User: How can a small protein complement a site that mixes charged side chains with exposed aromatic and aliphatic ones? The target is nucleoside diphosphate kinase, and the design is a 71-residue minibinder.

Target sequence: MDRTFVMIKPDGVQRGQVGGIVSRFEAKGLKLVAARFEVLPESRVIEQYQEHLSKPFFPSLKSYIRGGPCFLMVWEGRNVVAIVRKMIGATNPQEAAPGTIRGDFGIDIGRNVIHASDSPESAAREIGIHFKPAELFAYTRVDESVVYEY

Starting binder: MDKFKVVKEKYNLTDEESKKMVNDILDYAEFKHGYLDIEAGMKAAGASDEELEKELDKLFLEFMEDFVANQ

Here is the predicted structure of the unmutated complex.
């Protein structure tokens, strides 16, 4: 079983999409193992976007991401990084298929609602930035035997 | 910039191949580098349309090269 980082951006929170998005991941059979609702602390924005720290746009990026609360999550499942990216849909909501999060909830490319890790390597890095090990919960859902084939 | 035309010409692609590659670059740039969060932040900070286009075009080309290098 793999884990991925997912963040509902401030625009997704303002649009009241948290419950609908969480419901989709649960309905897929993915297991929630961590969640936090917060305005990102400056230190974690710096870690998340470390590659951009020296760029002229970094102050505006930091201010934007910290402009309101995000909903941060860790989801667990088989091949979850790829599954979550597919459920999110194309980066431009106008190109995202119906049934995807961006296709159903987004309109404009600059309001794309949600972030998820791009790869398993990024997932491990991003989970480590935003969650301590004690904040990640190991538990078994009672439905695992009917979600997965062994 | 016309991302479709630039990518088509640079990599000698068909129209369909170029459309797919532009979308793949945008997905890579957004999920890995936060491309659209950069745009939203610059807009919120008051960047003019001209300043925004110039910076985003530069970043698209940088992220395109990064995308190609990591295939």
């Amino acid at each position: 079983m793999d884990r991925t980082f997912v963040m509902i951006k401030p625009d997704g929170v303002q649009r009241g999409q948290v419950g609908g998005i969480v419901s989709r991941f649960e309905a897929k059979g993915l297991k929630l193992v961590a969640a936090r609702f917060e305005v990102l602390p400056e230190s974690r924005v710096i870690e998340q976007y470390q590659e951009h720290l020296s760029k002229p746009f970094f102050p505006s990026l930091k201010s934007y991401i910290r402009g309101g609360p995000c909903f941060l999550m860790v989801w667990e499942g088989r091949n979850v990084v790829a599954i979550v990216r597919k459920m999110i849909g194309a980066t431009n909501p106008q190109e995202a298929a119906p049934g995807t999060i961006r296709g159903d909830f987004g309109i404009d490319i600059g309001r794309n609602v949600i972030h998820a890790s791009d790869s398993p390597e990024s997932a491990a890095r991003e989970i480590g930035i935003h969650f301590k090990p004690a904040e990640l919960f190991a538990y078994t859902r009672v439905d695992e035997s009917v979600v997965y084939e062994y | 910039m016309d991302k479709f035309k630039v990518v088509k010409e640079k990599y000698n692609l068909t129209d369909e191949e170029s459309k797919k590659m532009v979308n793949d670059i945008l997905d890579y740039a957004e999920f890995k580098h936060g491309y659209l969060d950069i745009e939203a932040g610059m807009k919120a900070a008051g960047a003019s349309d001209e300043e925004l286009e110039k910076e985003l075009d530069k970043l698209f080309l940088e992220f395109m090269e990064d995308f190609v290098a990591n295939q």

Model: It has to cover nonpolar surface while finding partners for the polar groups it shields from water. The target presents Lys9, Arg85 and Arg102 as positive charges, Thr91 and Asn112 as polar loop residues, and Phe57, Leu61 and Tyr64 as a largely hydrophobic helical surface. All structures and shifts in binding here are computed, not measured.

User: What does F63G do in the binder's fourth helix?

Model: Predicted affinity is much lower than for the starting design. Binder Phe63 only grazes target His52, yet the glycine mutant cannot be placed reliably. So light a contact hardly explains the loss; removing a large ring and adding backbone flexibility may destabilize the binder itself.

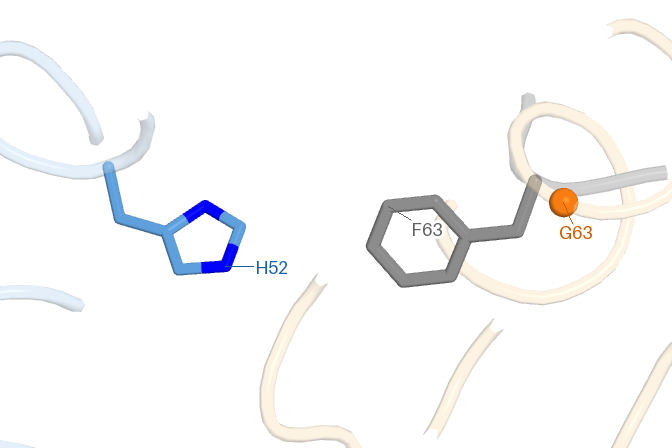
F63G laid onto the earlier pose near target His52, with the old side chain gray, the new residue orange and the target blue. Here and below, any dashes link polar atoms that lie close in one sampled model; only those that persist from model to model count as bonds in the text.

User: And G41H, in the third helix?

Model: This mutant falls far below the start in predicted affinity. Binder Gly41 lies just within reach of target Ser60, Leu61 and Tyr64, and with histidine no dependable complex emerges. There is probably too little room for a ring where these helices meet.

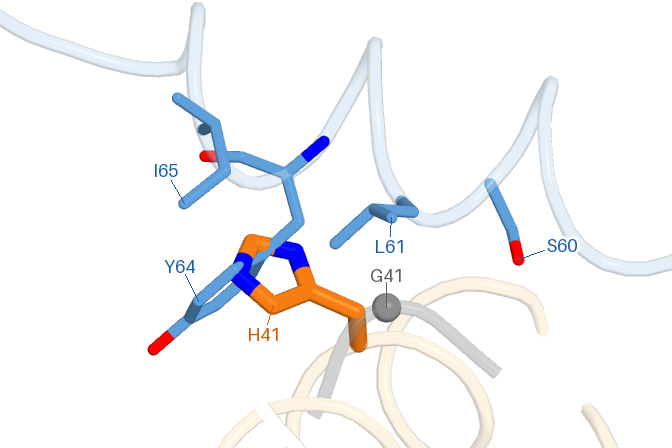
G41H overlaid on the earlier pose, with target Ser60, Leu61, Tyr64 and Ile65.

User: What about M42E, one residue along?

Model: Predicted affinity is sharply lower. Binder Met42 rests against target Phe57, whereas the mutant's position is uncertain. A flexible, nonpolar methionine suits an aromatic surface, and a carboxylate there would likely give up water without gaining a partner.

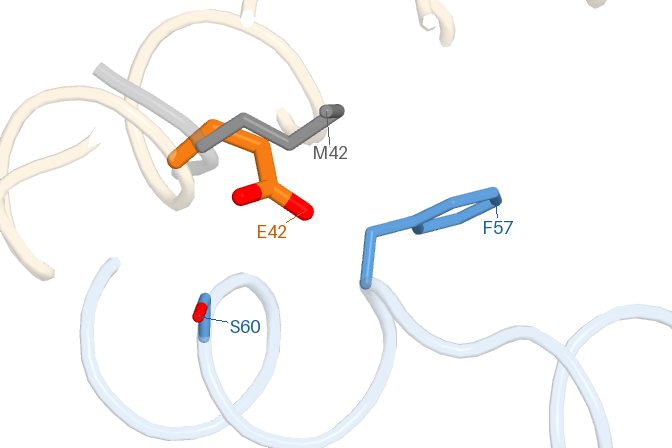
M42E beside target Phe57 and Ser60.

User: How does I38F fare in the same helix?

Model: It gives much lower predicted affinity. Binder Ile38 nestles among target His52, Phe57 and Leu61, and the phenylalanine mutant has no trustworthy docking arrangement. Both side chains are hydrophobic, which suggests that size and shape matter here too.

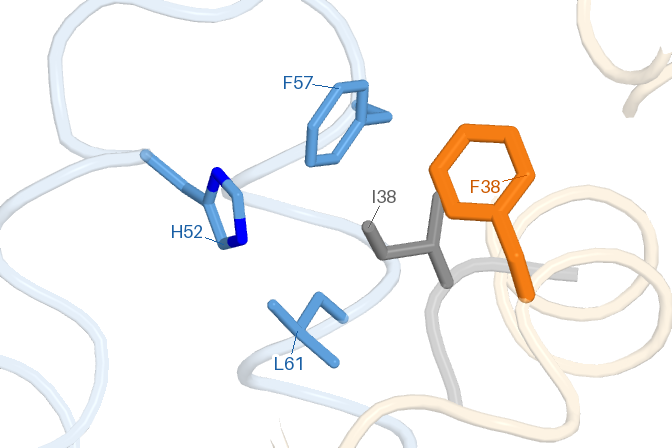
I38F superimposed on the earlier pose, with target His52, Phe57 and Leu61.

User: What happens with H33E, in the second helix?

Model: Predicted affinity is far lower, so the start remains the running best. Binder His33 lies against target Glu51 and hydrogen-bonds to it, with a backbone hydrogen bond to target His52 as well. The mutant's contacts cannot be assigned, but repulsion between the new glutamate and target Glu51 is plausible.

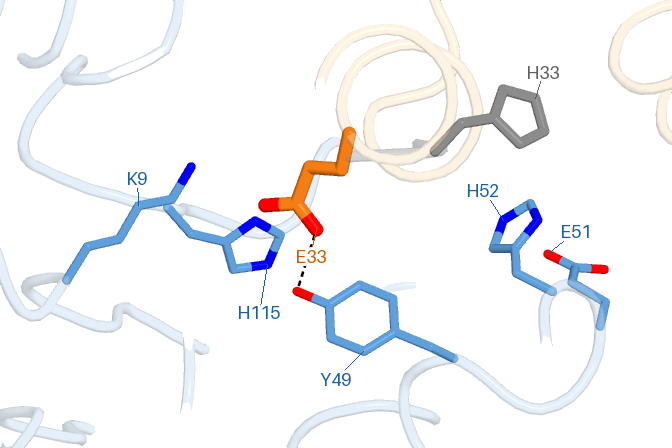
H33E among target Lys9, Tyr49, Glu51, His52 and His115.

User: How does M42H compare with the running best?

Model: Its predicted affinity is much lower. The packing of binder Met42 on target Phe57 gives way to an unresolved binding mode. Histidine and glutamate are both more polar than methionine and differently shaped, so this spot seems to prefer a pliable, greasy chain.

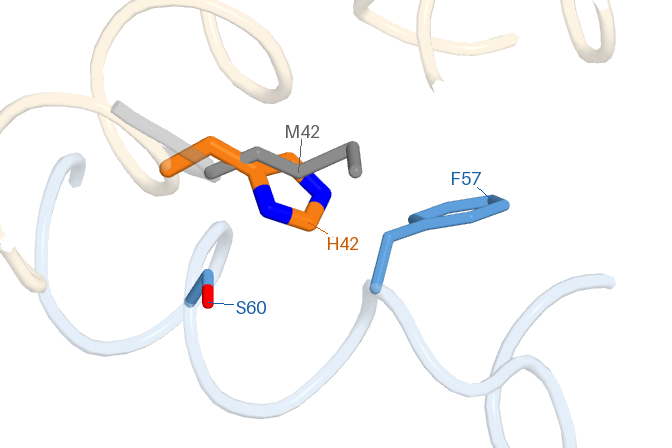
M42H next to target Phe57 and Ser60.

User: What follows from F31I, in the second helix?

Model: Predicted affinity is lower. Binder Phe31 spans target Arg85, Ile88, Arg102, Ala116 and Asp118, while isoleucine reaches only Arg85 and Asp118. Binder Glu30 also loses its hydrogen bond to target Asn112. Binder Lys32 gains a salt bridge to target Asp118 and a hydrogen bond to target Ser122, but these apparently cannot replace the ring's broad coverage.

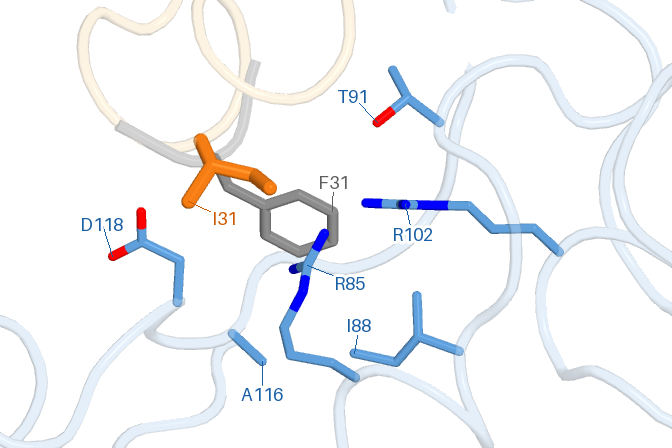
F31I with target Arg85, Ile88, Thr91, Arg102, Ala116 and Asp118.

User: And L26V, earlier in that helix?

Model: Predicted affinity is essentially unchanged, and the change is not kept. Leucine and valine both merely brush target Thr91, so shortening this side chain alters little at the interface.

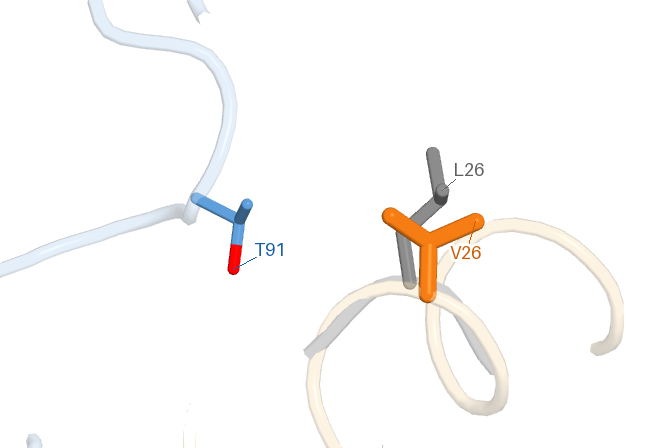
L26V near target Thr91.

User: What does E30D do?

Model: Predicted affinity is higher, and this mutant becomes the running best. In the binder's second helix, Glu30 forms a salt bridge with target Lys9. Asp30 pairs with target Arg102 instead, while still touching target Thr91 and hydrogen-bonding to target Asn112. Being a methylene shorter may position the charge better, with less flexibility to lose on binding.

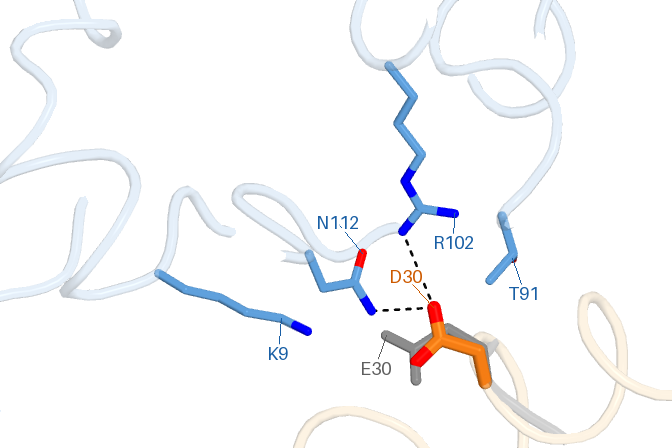
E30D among target Lys9, Thr91, Arg102 and Asn112.

User: With E30D carried forward, what about A45R?

Model: That change leaves predicted affinity far lower. Ala45, in the binder's third helix, skims target Ser60, but arginine finds no lasting partner. The binder shifts, and its Asp37 loses a hydrogen bond to target Tyr49. The long side chain may be hard to accommodate in the previous orientation.

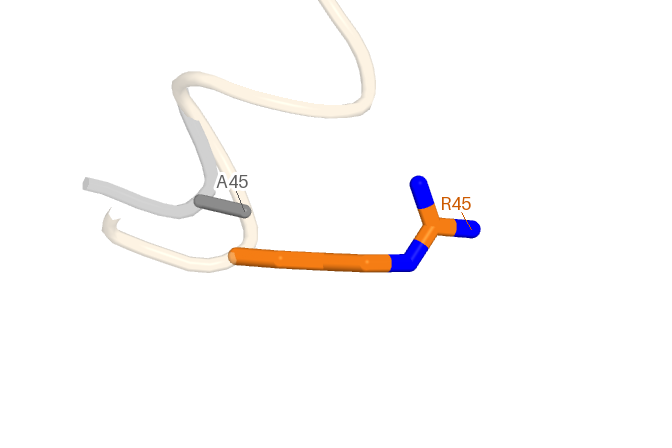
A45R with the old binder laid onto the new pose and no target residue close enough to draw.

User: How does F31I behave now that the binder has Asp30?

Model: Predicted affinity is again lower. Isoleucine keeps only target Arg85 and Asp118 from the ring's partners. Binder Asp30 also trades its salt bridge with target Arg102 for one with target Lys9, and binder Asp37 loses its bond to target Tyr49. The ring may therefore help seat the surrounding polar contacts.

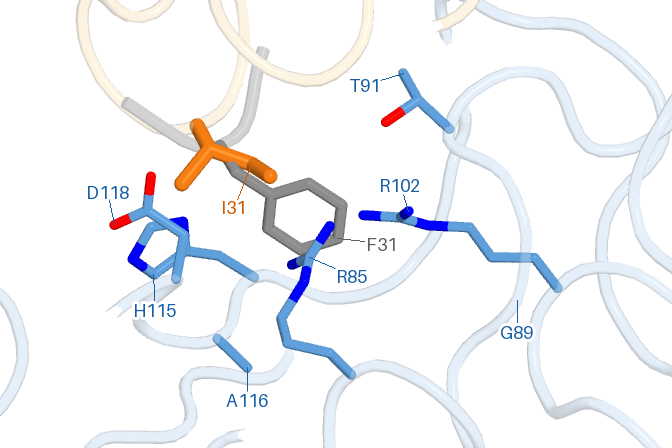
F31I with target residues including Arg85, Arg102, His115, Ala116 and Asp118.

User: What comes of reversing a charge in the third helix with E39R?

Model: The mutant has higher predicted affinity, so E39R joins E30D in the running best. Binder Glu39 has a glancing contact with target Gly110, and Arg39 lightly touches both target Ile109 and Gly110. No salt bridge appears, and these contacts do not explain the gain.

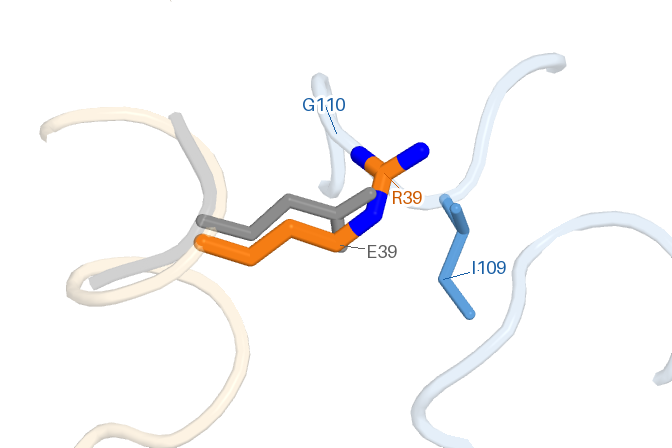
E39R beside target Ile109 and Gly110.

User: And F31K on that background?

Model: Predicted affinity comes out lower. Lysine still meets target Arg85 and Asp118 but gives up Ile88 and Ala116, and it brings a positive charge close to that of Arg85. Binder Asp27 gains a salt bridge to target Arg85, while binder Asp30 loses its own to target Arg102. As with isoleucine, reduced packing is a likely cause, perhaps compounded here by repulsion.

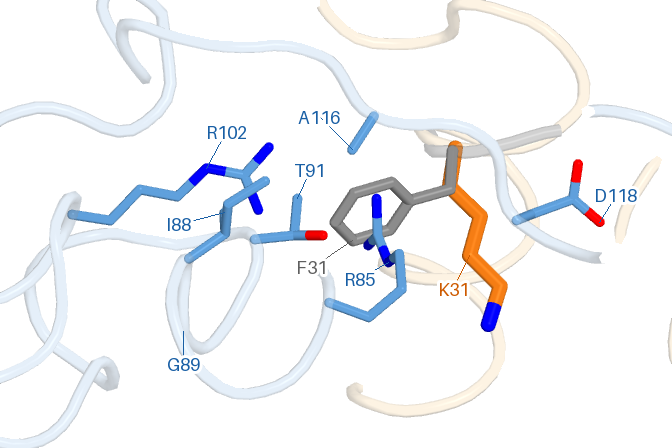
F31K with target residues including Arg85, Ile88, Arg102, Ala116 and Asp118.

User: What is the result of I38Y?

Model: Much lower predicted affinity. Where binder Ile38 fits against target His52, Phe57 and Leu61, tyrosine yields no credible placement. This echoes phenylalanine and suggests that a long, flat ring does not match the space.

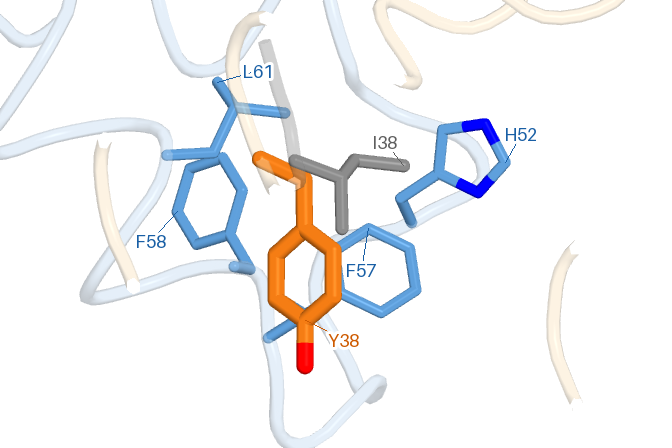
I38Y with target His52, Phe57, Phe58 and Leu61.

User: How about D30Q?

Model: Predicted affinity is lower by a wide margin. Glutamine retains the contact with target Thr91 but lacks aspartate's salt bridge to target Arg102 and hydrogen bond to target Asn112. Next door, binder Phe31 loses target Ile88 and picks up His115. Both acids at position 30 can pair with a basic target residue, so the negative charge appears important.

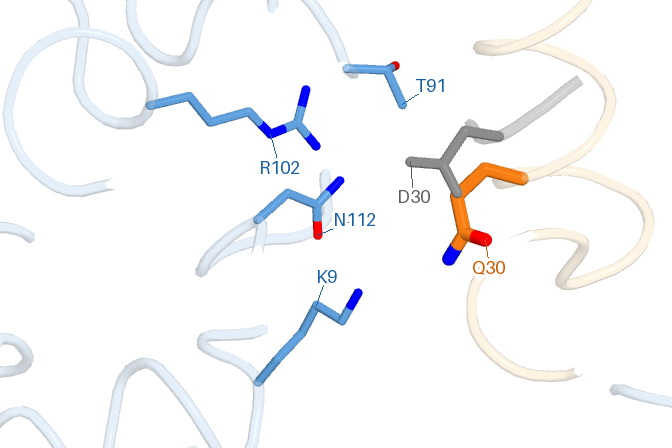
D30Q among target Lys9, Thr91, Arg102 and Asn112.

User: What does I38Q give?

Model: Predicted affinity is far lower here as well. The mutant's orientation is too uncertain to say what replaces isoleucine's contacts with target His52, Phe57 and Leu61. A polar amide probably suits this patch poorly. Taken with the aromatic mutants, it points to a need for both compactness and hydrophobicity.

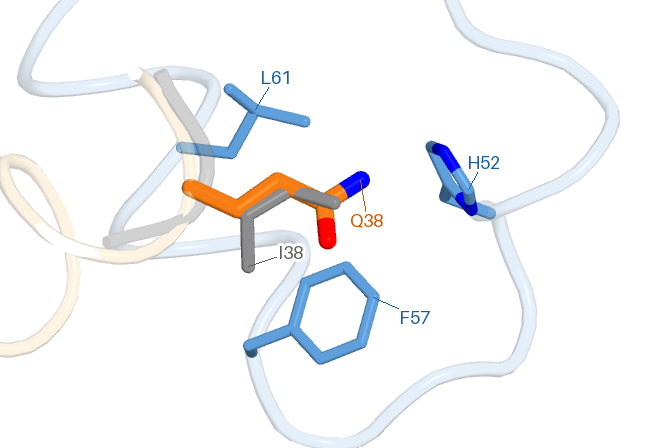
I38Q laid onto the earlier pose, with target His52, Phe57 and Leu61.

User: And L36M, in the third helix?

Model: This change brings higher predicted affinity and is carried forward. In the running best, binder Leu36 lies against target Thr91 and Ile109. Methionine keeps both and reaches target Asn112, a contact that leucine makes in the starting design. Its longer, unbranched chain may follow these loops more easily.

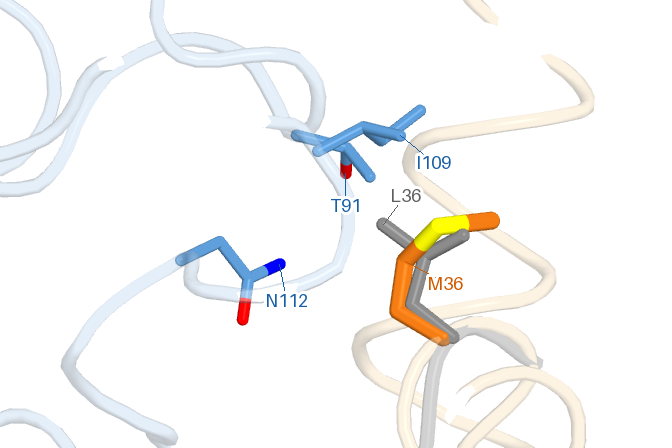
L36M against target Thr91, Ile109 and Asn112.

User: What happens with F63H?

Model: Predicted affinity is lower, so phenylalanine stays. In the running best, binder Phe63 now packs against target His52, whereas histidine holds no consistent target contact. Together with the glycine mutant, this suggests that a large nonpolar ring helps, through that contact, through support of the binder's fold, or both.

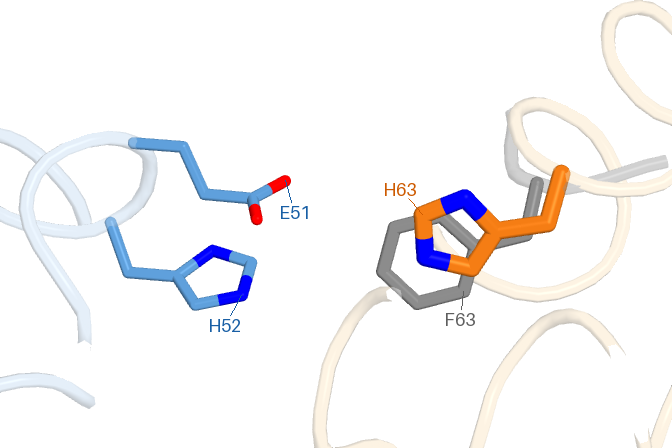
F63H near target Glu51 and His52.

User: Which design is best overall?

Model: The one combining E30D, E39R and L36M. Its predicted affinity is much higher than that of the start, and its interface is modelled with confidence.

Final binder: MDKFKVVKEKYNLTDEESKKMVNDILDYADFKHGYMDIRAGMKAAGASDEELEKELDKLFLEFMEDFVANQ

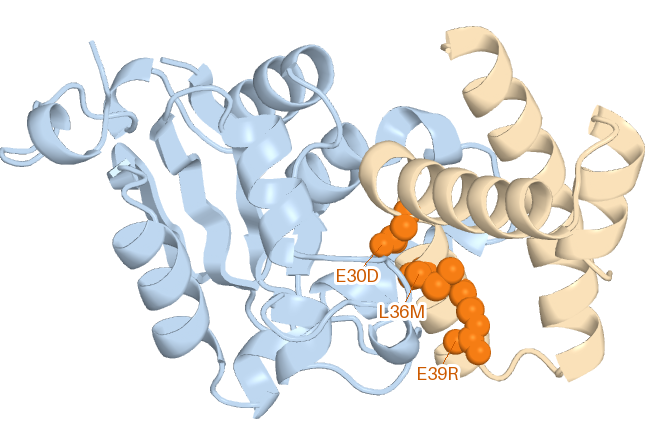
The whole final complex, with the target pale blue, the binder pale orange and the side chains that differ from the start as orange spheres.

User: What does this target want from a binder?

Model: On the charged side of the site, the predictions favor a short acid at binder position 30, reaching target Arg102 and Asn112, beside a broad phenylalanine ring at 31. They favor histidine over glutamate at 33, opposite target Glu51. Binder Asp27 hydrogen-bonds to target Thr91, and binder Asp37 engages target Lys9 and Tyr49, although no mutant tests either position.

For packing, they favor a compact, branched isoleucine at 38 and a flexible methionine at 42 around target Phe57, methionine at 36 along the target's loops, and phenylalanine at 63 by target His52. Arginine is preferred to glutamate at 39, for reasons the contacts leave open.

The predictions argue against bulky replacements for binder Gly41 and Ala45, aromatic or polar side chains at 38, and polar ones at 42. They also disfavor neutralizing position 30 or giving up the phenylalanine at 31 or 63.